The site on this target, a DUF4351 domain-containing protein from Chroococcales, poses a mixed chemical problem. Its helices present leucine, isoleucine and aromatic side chains right beside charged ones, so a binder has to cover a greasy surface while accommodating charges of both signs. All binding claims here rest on computed structures and outcomes, not on measurements.

Target sequence: MRTFYPMSNHLQYQRLSQSQQEKMSALSDALSSVLNYGEEGLLIAIQILNNEKGQMRLSAYDLLWEKLDDIGKKKLIKLLLKS

Starting design, a 94-residue minibinder: SILKKLIIEFIKKLIEILKKYPHDPNLAKMVKKLYQEYAKLISKIPNASQALNMLEIIFIIAKLMIKSSEENGGDDKDIKKAIAHLEEKLKAMQ

Modelled complex:
């Protein structure tokens, strides 16, 4: 699987090692799977991402954002504010 | 605590940047530079891991709201939302 991020902050992603890029692909698949389960899925997604650190965590939140609809995006912000 | 005071200062300065430059194409860069400055300061303090995590979460919120503004053609509606969220967070910490 080949990935690239043409976003304003894509420099972080472009500098990821091949191992880190493979981990981002695995995170993408895991996020897609759990997000089918509504709010409980979103809570699990946050737990998955919070196991990552540094640049990986930041990139993973961009990835999660891109997968969410408007309602999910609002819920994500609300959940992050509570933490 | 000094860690709590540093987080509060970060949020206040973040709100100021968002209010002053909501349409600046470098807004995300300004916010990232501010985050990096405070992360560096806080990392020098013992037992800072919880504070660093909180700092990062606040930065993620701001980053995502700026990203949303960019996705919506630079409308400052999401920037105003981000400010309101941060002001609510600030009130809760004080």
């Amino acid at each position: 699987m080949r990935t690239f991020y043409p976003m304003s902050n894509h420099l972080q992603y472009q500098r990821l090692s091949q191992s880190q890029q493979e981990k981002m692909s695995a995170l993408s698949d895991a996020l897609s799977s759990v997000l089918n389960y509504g709010e409980e899925g979103l809570l699990i997604a946050i737990q998955i991402l919070n196991n990552e650190k540094g640049q990986m965590r930041l990139s993973a939140y961009d990835l999660l954002w891109e997968k969410l609809d408007d309602i999910g995006k609002k819920k994500l912000i609300k959940l992050l504010l509570k933490s | 605590s000094i860690l709590k005071k540093l987080i509060i200062e970060f949020i206040k300065k973040l709100i100021e940047i968002l209010k002053k430059y909501p349409h600046d194409p470098n807004l995300a860069k300004m916010v990232k530079k501010l985050y990096q400055e405070y992360a560096k300061l806080i990392s020098k303090i013992p037992n800072a891991s919880q504070a660093l995590n909180m700092l990062e979460i606040i930065f993620i919120i701001a980053k995502l709201m700026i990203k949303s503004s960019e996705e919506n053609g630079g409308d400052d509606k999401d920037i105003k939302k981000a400010i309101a969220h941060l002001e609510e967070k600030l009130k809760a910490m004080q």

The binder lays its third helix along the site. Its Phe59, Ile60, Ile61, Leu64 and Met65 face a hydrophobic strip made of the target's Leu58, Tyr61, Trp65, Ile77, Leu80 and Leu81, with salt bridges alongside. The fourth helix reaches the target's C-terminal end. Each candidate is made from the best design so far and compared with it.

## Candidate 1: K32R

Lys32, in the binder's second helix, has no lasting contact with the target. With arginine there, predicted binding is about the same, and the starting design stays. Arg32 only grazes the target's Gln14, so keeping the charge at this peripheral position probably changes little.

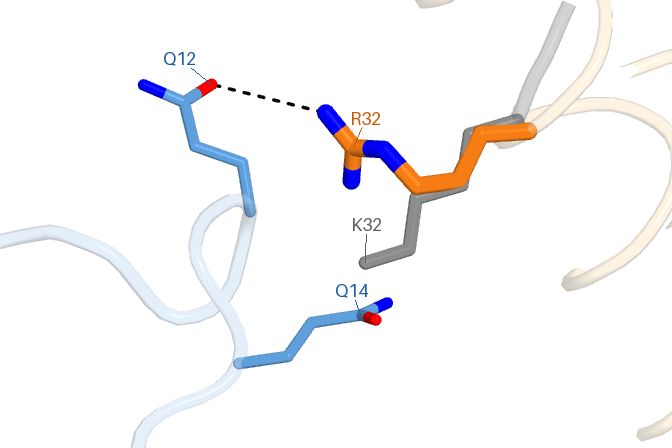
K32R near the target's Gln12 and Gln14, with the old side chain gray, the new one orange and target residues blue. Dashes in these pictures mark polar contacts in a single prediction; the text follows the consensus of the predictions, so the two can differ.

## Candidate 2: E56P/K89S

The binder's Glu56 forms a salt bridge with the target's Arg57 and leans on Leu58, while its Lys89 hydrogen-bonds to the backbone of the target's Leu81 and Ser83. The calculation strongly disfavors this pair. Pro56 hardly reaches its neighbors, Ser89 touches nothing consistently, and the binder moves. Proline removes the charge and suits a helix badly, making it the likelier culprit, though the substitutions are not separated.

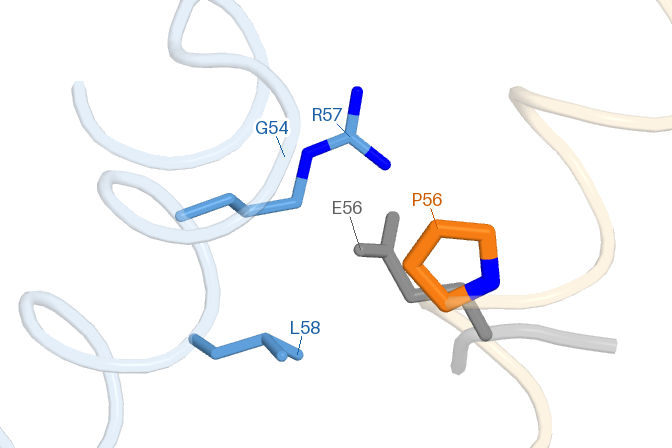
E56P beside the target's Gly54, Arg57 and Leu58.

## Candidate 3: I60M/I61Q

The binder's Ile60 rests against the target's Leu58 and Tyr61, and its Ile61 against Ile77, Leu80 and Leu81. The result is a poorer predicted binder. In an altered pose, Met60 keeps the old partners and adds Leu80, but Gln61 only brushes Leu80 and Ser83. A polar amide plausibly covers this patch badly, although the methionine may share the blame.

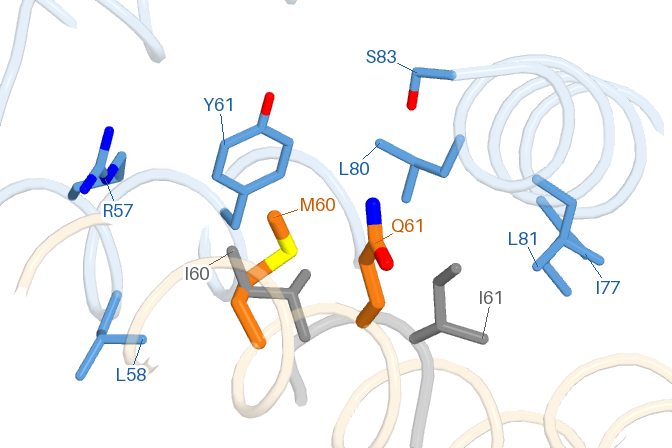
I60M/I61Q among the target's Leu58, Tyr61, Ile77, Leu80 and Leu81.

## Candidate 4: L64E

The binder's Leu64 lies against the target's Trp65 and Ile77. Glutamate here makes a far poorer predicted binder, for which no reliable complex emerges. The likely cause is the cost of stripping water from a carboxylate and burying it in the hydrophobic strip.

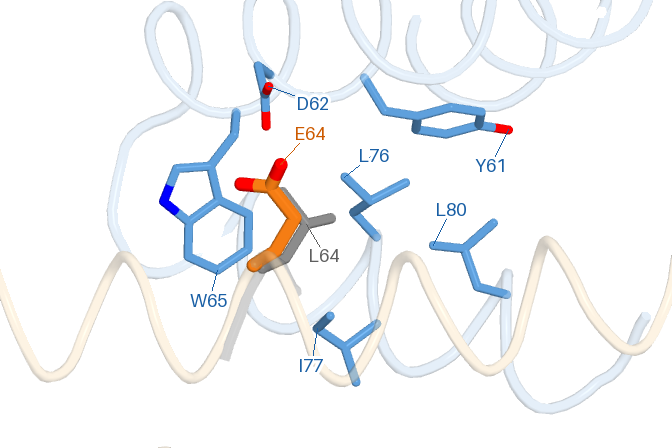
L64E laid onto the earlier design's pose, near the target's Tyr61, Trp65 and Ile77.

## Candidate 5: N53L

The binder's Asn53 hydrogen-bonds to the target's Arg57. Leucine is disfavored by the calculation. It makes only glancing contact with the arginine, and a greasy side chain may be out of place beside that charged group.

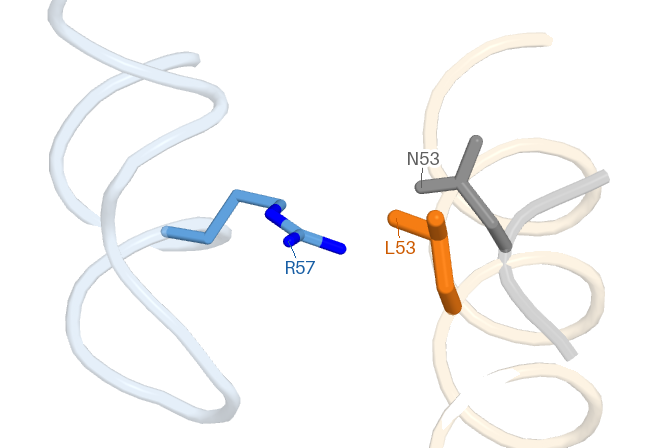
N53L next to the target's Arg57.

## Candidate 6: E56R

This substitution reverses the charge of the binder's Glu56, the salt-bridge partner of the target's Arg57. Predicted binding is much poorer. Arg56 settles against the target's Gly54 and Leu58, and the binder shifts, losing hydrophobic contacts with Ile77, Leu80 and Leu81 while picking up others. Replacing attraction to Arg57 with repulsion is the natural explanation.

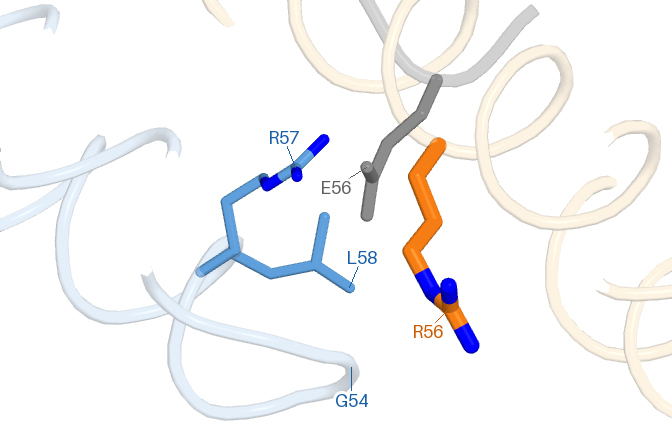
E56R with the target's Gly54, Arg57 and Leu58.

## Candidate 7: N53S

The binder's Asn53, hydrogen-bonded to the target's Arg57, now becomes serine. The calculation has no real preference between them, so the starting design is retained. Ser53 makes no persistent contact, which suggests that the hydrogen bond is dispensable and that leucine's trouble was its bulk or greasiness.

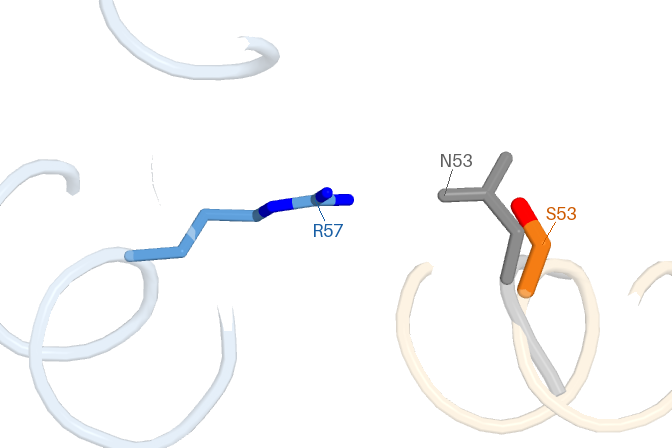
N53S near the target's Arg57.

## Candidate 8: K32L/E70P

Neither Lys32 nor Glu70 of the binder regularly touches the target. Changing both gives a poorer predicted binder. The new residues also stay clear of the target, yet the binder's Lys67 and Glu71 lose interactions with the target's Trp65, and its Leu64 leaves Ile77. Proline may distort the end of the third helix, but an effect of Leu32 cannot be excluded.

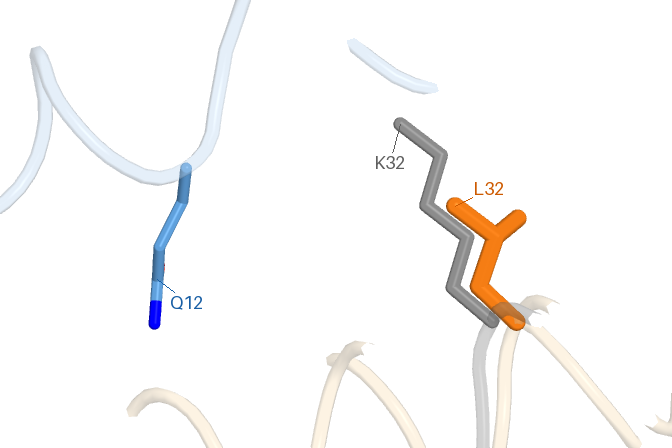
K32L near the target's Gln12.

## Candidate 9: I60F/K89I

The binder's Ile60 contacts the target's Leu58 and Tyr61, and its Lys89 bonds to the target's C-terminal backbone. This candidate is heavily disfavored, and the calculation cannot place it with confidence. A rigid ring may not fit at position 60, though the lysine is lost at the same time.

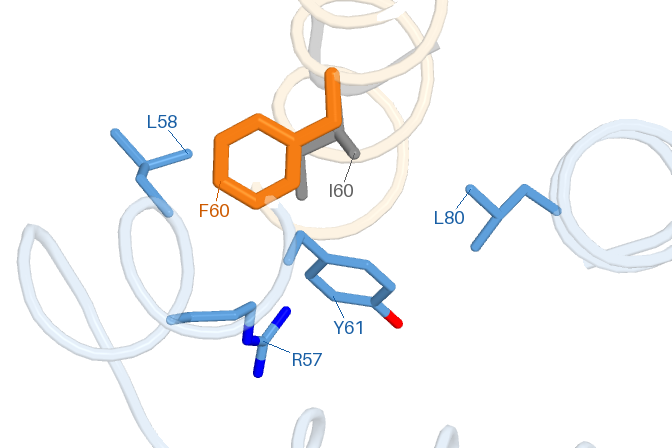
I60F laid onto the earlier design's pose, among the target's Arg57, Leu58, Tyr61 and Leu80.

## Candidate 10: K63N

The binder's Lys63 forms a salt bridge with the target's Asp62. Asparagine yields a poorer predicted binder. Shorter and uncharged, it finds no lasting partner, so the ion pair appears to contribute.

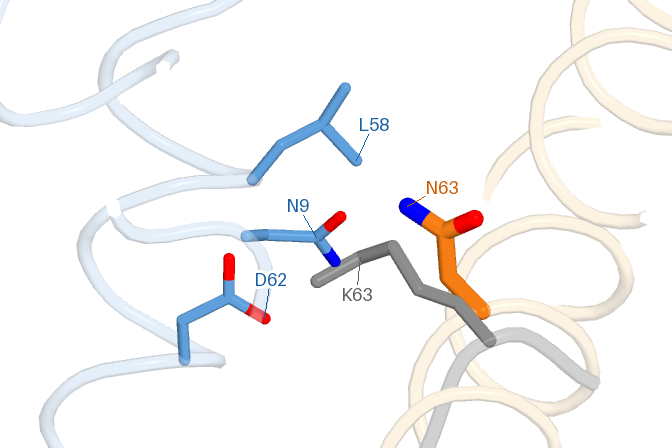
K63N with the target's Asn9, Leu58 and Asp62.

## Candidate 11: E71Q

The binder's Glu71 hydrogen-bonds to the target's Trp65 and pairs with Lys73. The amide is neither favored nor disfavored, and it is not kept. Gln71 hydrogen-bonds to the target's Glu66 instead, perhaps trading one modest surface interaction for another.

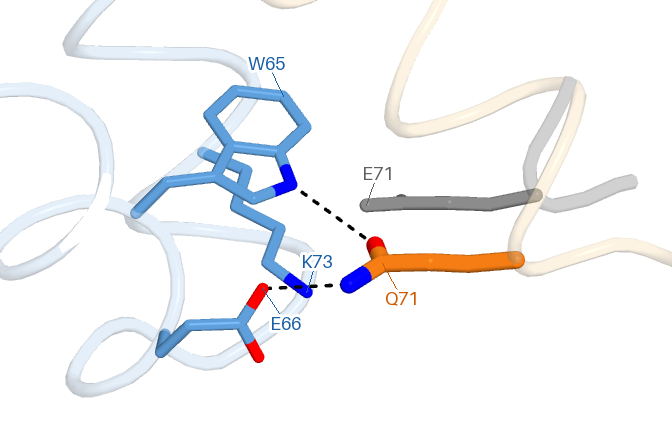
E71Q among the target's Trp65, Glu66 and Lys73.

## Candidate 12: I60W

The binder's Ile60, nestled against the target's Leu58 and Tyr61, is now changed alone. Tryptophan makes a far poorer predicted binder, with no dependable binding pose. This supports the idea that a large ring crowds the site and that hydrophobicity alone is not enough.

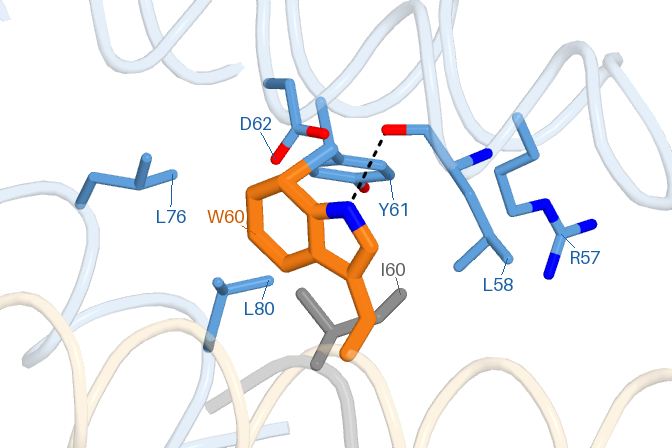
W in place of Ile60 (I60W), laid onto the earlier design's pose near the target's Leu58, Tyr61 and Leu80.

## Candidate 13: E71D

Aspartate shortens the binder's Glu71, which reaches the target's Trp65 and Lys73. Predicted binding is essentially unchanged, and the starting design stands. Asp71 loses both interactions and sits near the like-charged Glu66 of the target, so those bonds seem to be worth little.

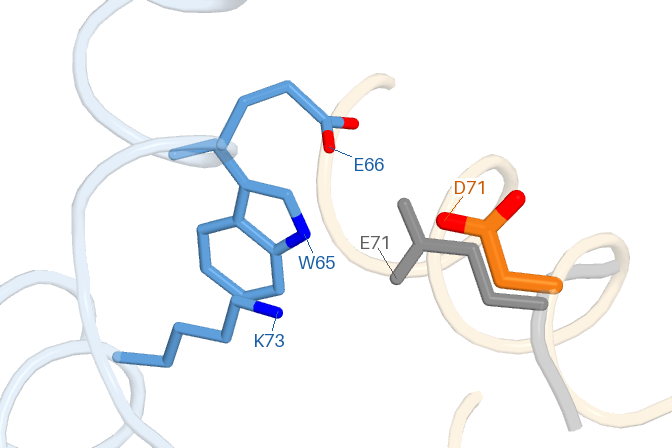
E71D beside the target's Trp65, Glu66 and Lys73.

## Candidate 14: E56V/E71Y

Both binder glutamates form salt bridges, Glu56 with the target's Arg57 and Glu71 with Lys73. The calculation disfavors this candidate by a wide margin. In a displaced pose, Val56 lies against Arg57, and Tyr71 against the target's Asp70 and Lys73. The earlier candidates point to the lost charge at position 56, although tyrosine at 71 is never tested alone.

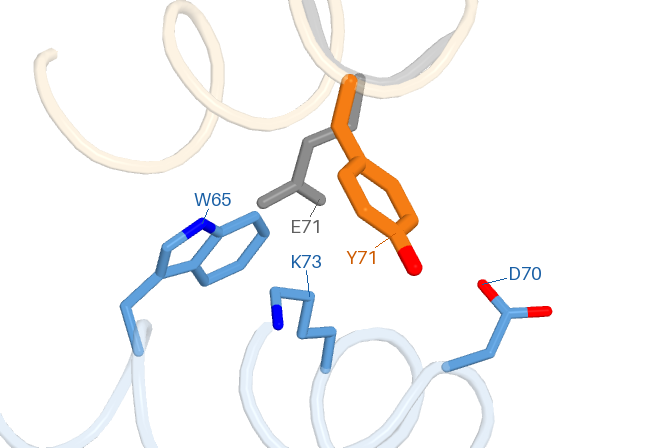
E71Y near the target's Trp65, Asp70 and Lys73, with the old binder laid onto the new pose.

## Candidate 15: M65I

The binder's Met65 touches the target's Ile77. Isoleucine gives a better predicted binder, which becomes the best design so far.

Ile65 keeps the same partner, but the binder reseats. Its Glu56 gains a hydrogen bond to the backbone of the target's Gly54, and its Ile60 now also meets Arg57. In exchange, the binder's Ile57, Leu64 and Lys67 give up the target's Leu80, Ile77 and Glu66, respectively. A shorter, stiffer side chain may let the helix settle more comfortably, though the contacts alone do not explain the gain.

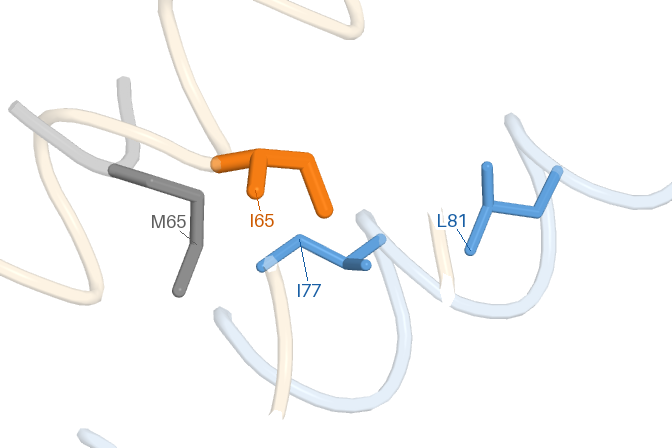
M65I with the target's Ile77 and Leu81.

## Candidate 16: K32E/I61Y

In the design carrying M65I, the binder's Lys32 sits near the target's like-charged Arg15, and its Ile61 touches Leu80 and Leu81. The pair makes an equivalent predicted binder and is not carried forward. Glu32 has no regular partner, while Tyr61 spans the target's Ile77, Leu80 and Leu81 in an adjusted pose. Position 61 apparently has room for a ring, unless the two substitutions offset each other.

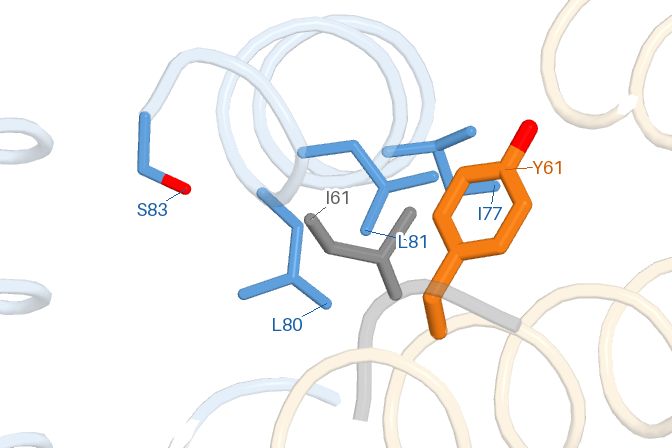
I61Y against the target's Ile77, Leu80, Leu81 and Ser83.

## Candidate 17: I57Q/E70I

The binder's Ile57 now only skims the target's Asn50, Arg57 and Ser83, and its Glu70 remains out of contact. This pair is favored by the calculation and joins M65I in the best design so far.

Gln57 hydrogen-bonds to the target's Arg57, Ile70 stays off the interface, and the binder's Asp78 comes against the target's Ile77. Swapping an underused hydrophobic group for a hydrogen-bond acceptor is a plausible source of the gain, but neither substitution is tested alone.

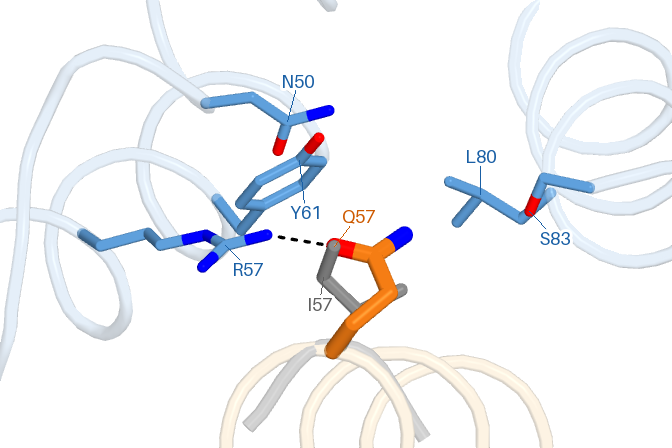
I57Q among the target's Asn50, Arg57, Tyr61, Leu80 and Ser83.

## Candidate 18: H85Y

The binder's His85, in its fourth helix, rests on the target's Leu81 and hydrogen-bonds to its backbone. Tyrosine leaves predicted binding about level, so histidine stays. Tyr85 contacts Leu81 and Ser83 and bonds to the latter's backbone instead, suggesting that either polar ring can serve.

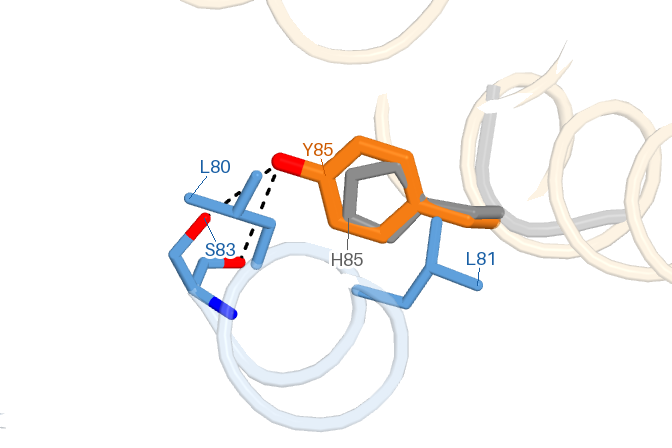
H85Y beside the target's Leu80, Leu81 and Ser83.

## What the target wants

The best design overall carries I57Q/M65I/E70I. It is a far better predicted binder than the starting design, and its interface is modelled with confidence.

Final sequence: SILKKLIIEFIKKLIEILKKYPHDPNLAKMVKKLYQEYAKLISKIPNASQALNMLEQIFIIAKLIIKSSIENGGDDKDIKKAIAHLEEKLKAMQ

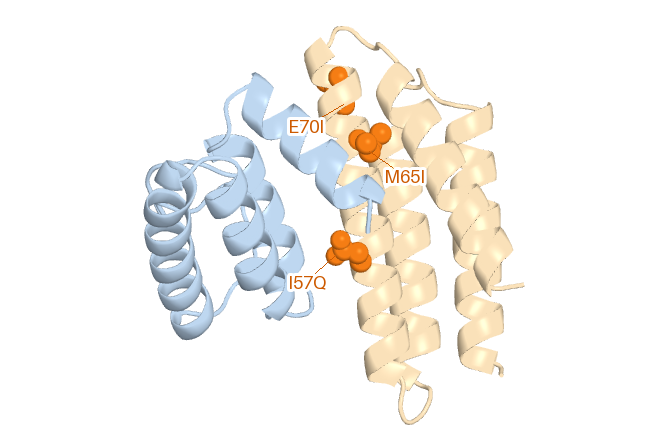
The final complex, with the target pale blue, the binder pale orange and the side chains that differ from the start as orange spheres.

The predictions favor a hydrophobic face on the binder's third helix, with side chains sized to fit. Ile60 lies against the target's Arg57, Leu58 and Tyr61, Leu64 against Trp65, and Ile65 against Ile77, where it is preferred to methionine. Binder position 61, over the target's Leu80, appears to accept isoleucine or tyrosine. The binder's Tyr35 and Phe59 also cover the target's Leu58, but go untested.

Beside this face, the predictions favor complementary polar groups. The target's Arg57 is best met by glutamate at binder position 56, probably helped by glutamine at 57, and the target's Asp62 by lysine at 63. The margins are more forgiving: binder position 53 takes asparagine or serine, 71 takes glutamate, glutamine or aspartate, and 85 takes histidine or tyrosine.

The calculations argue against a carboxylate at binder position 64, a large ring at 60, leucine at 53, and losing the acid at 56 or the base at 63. On weaker evidence from paired substitutions, they also discourage glutamine at 61 and proline in the third helix.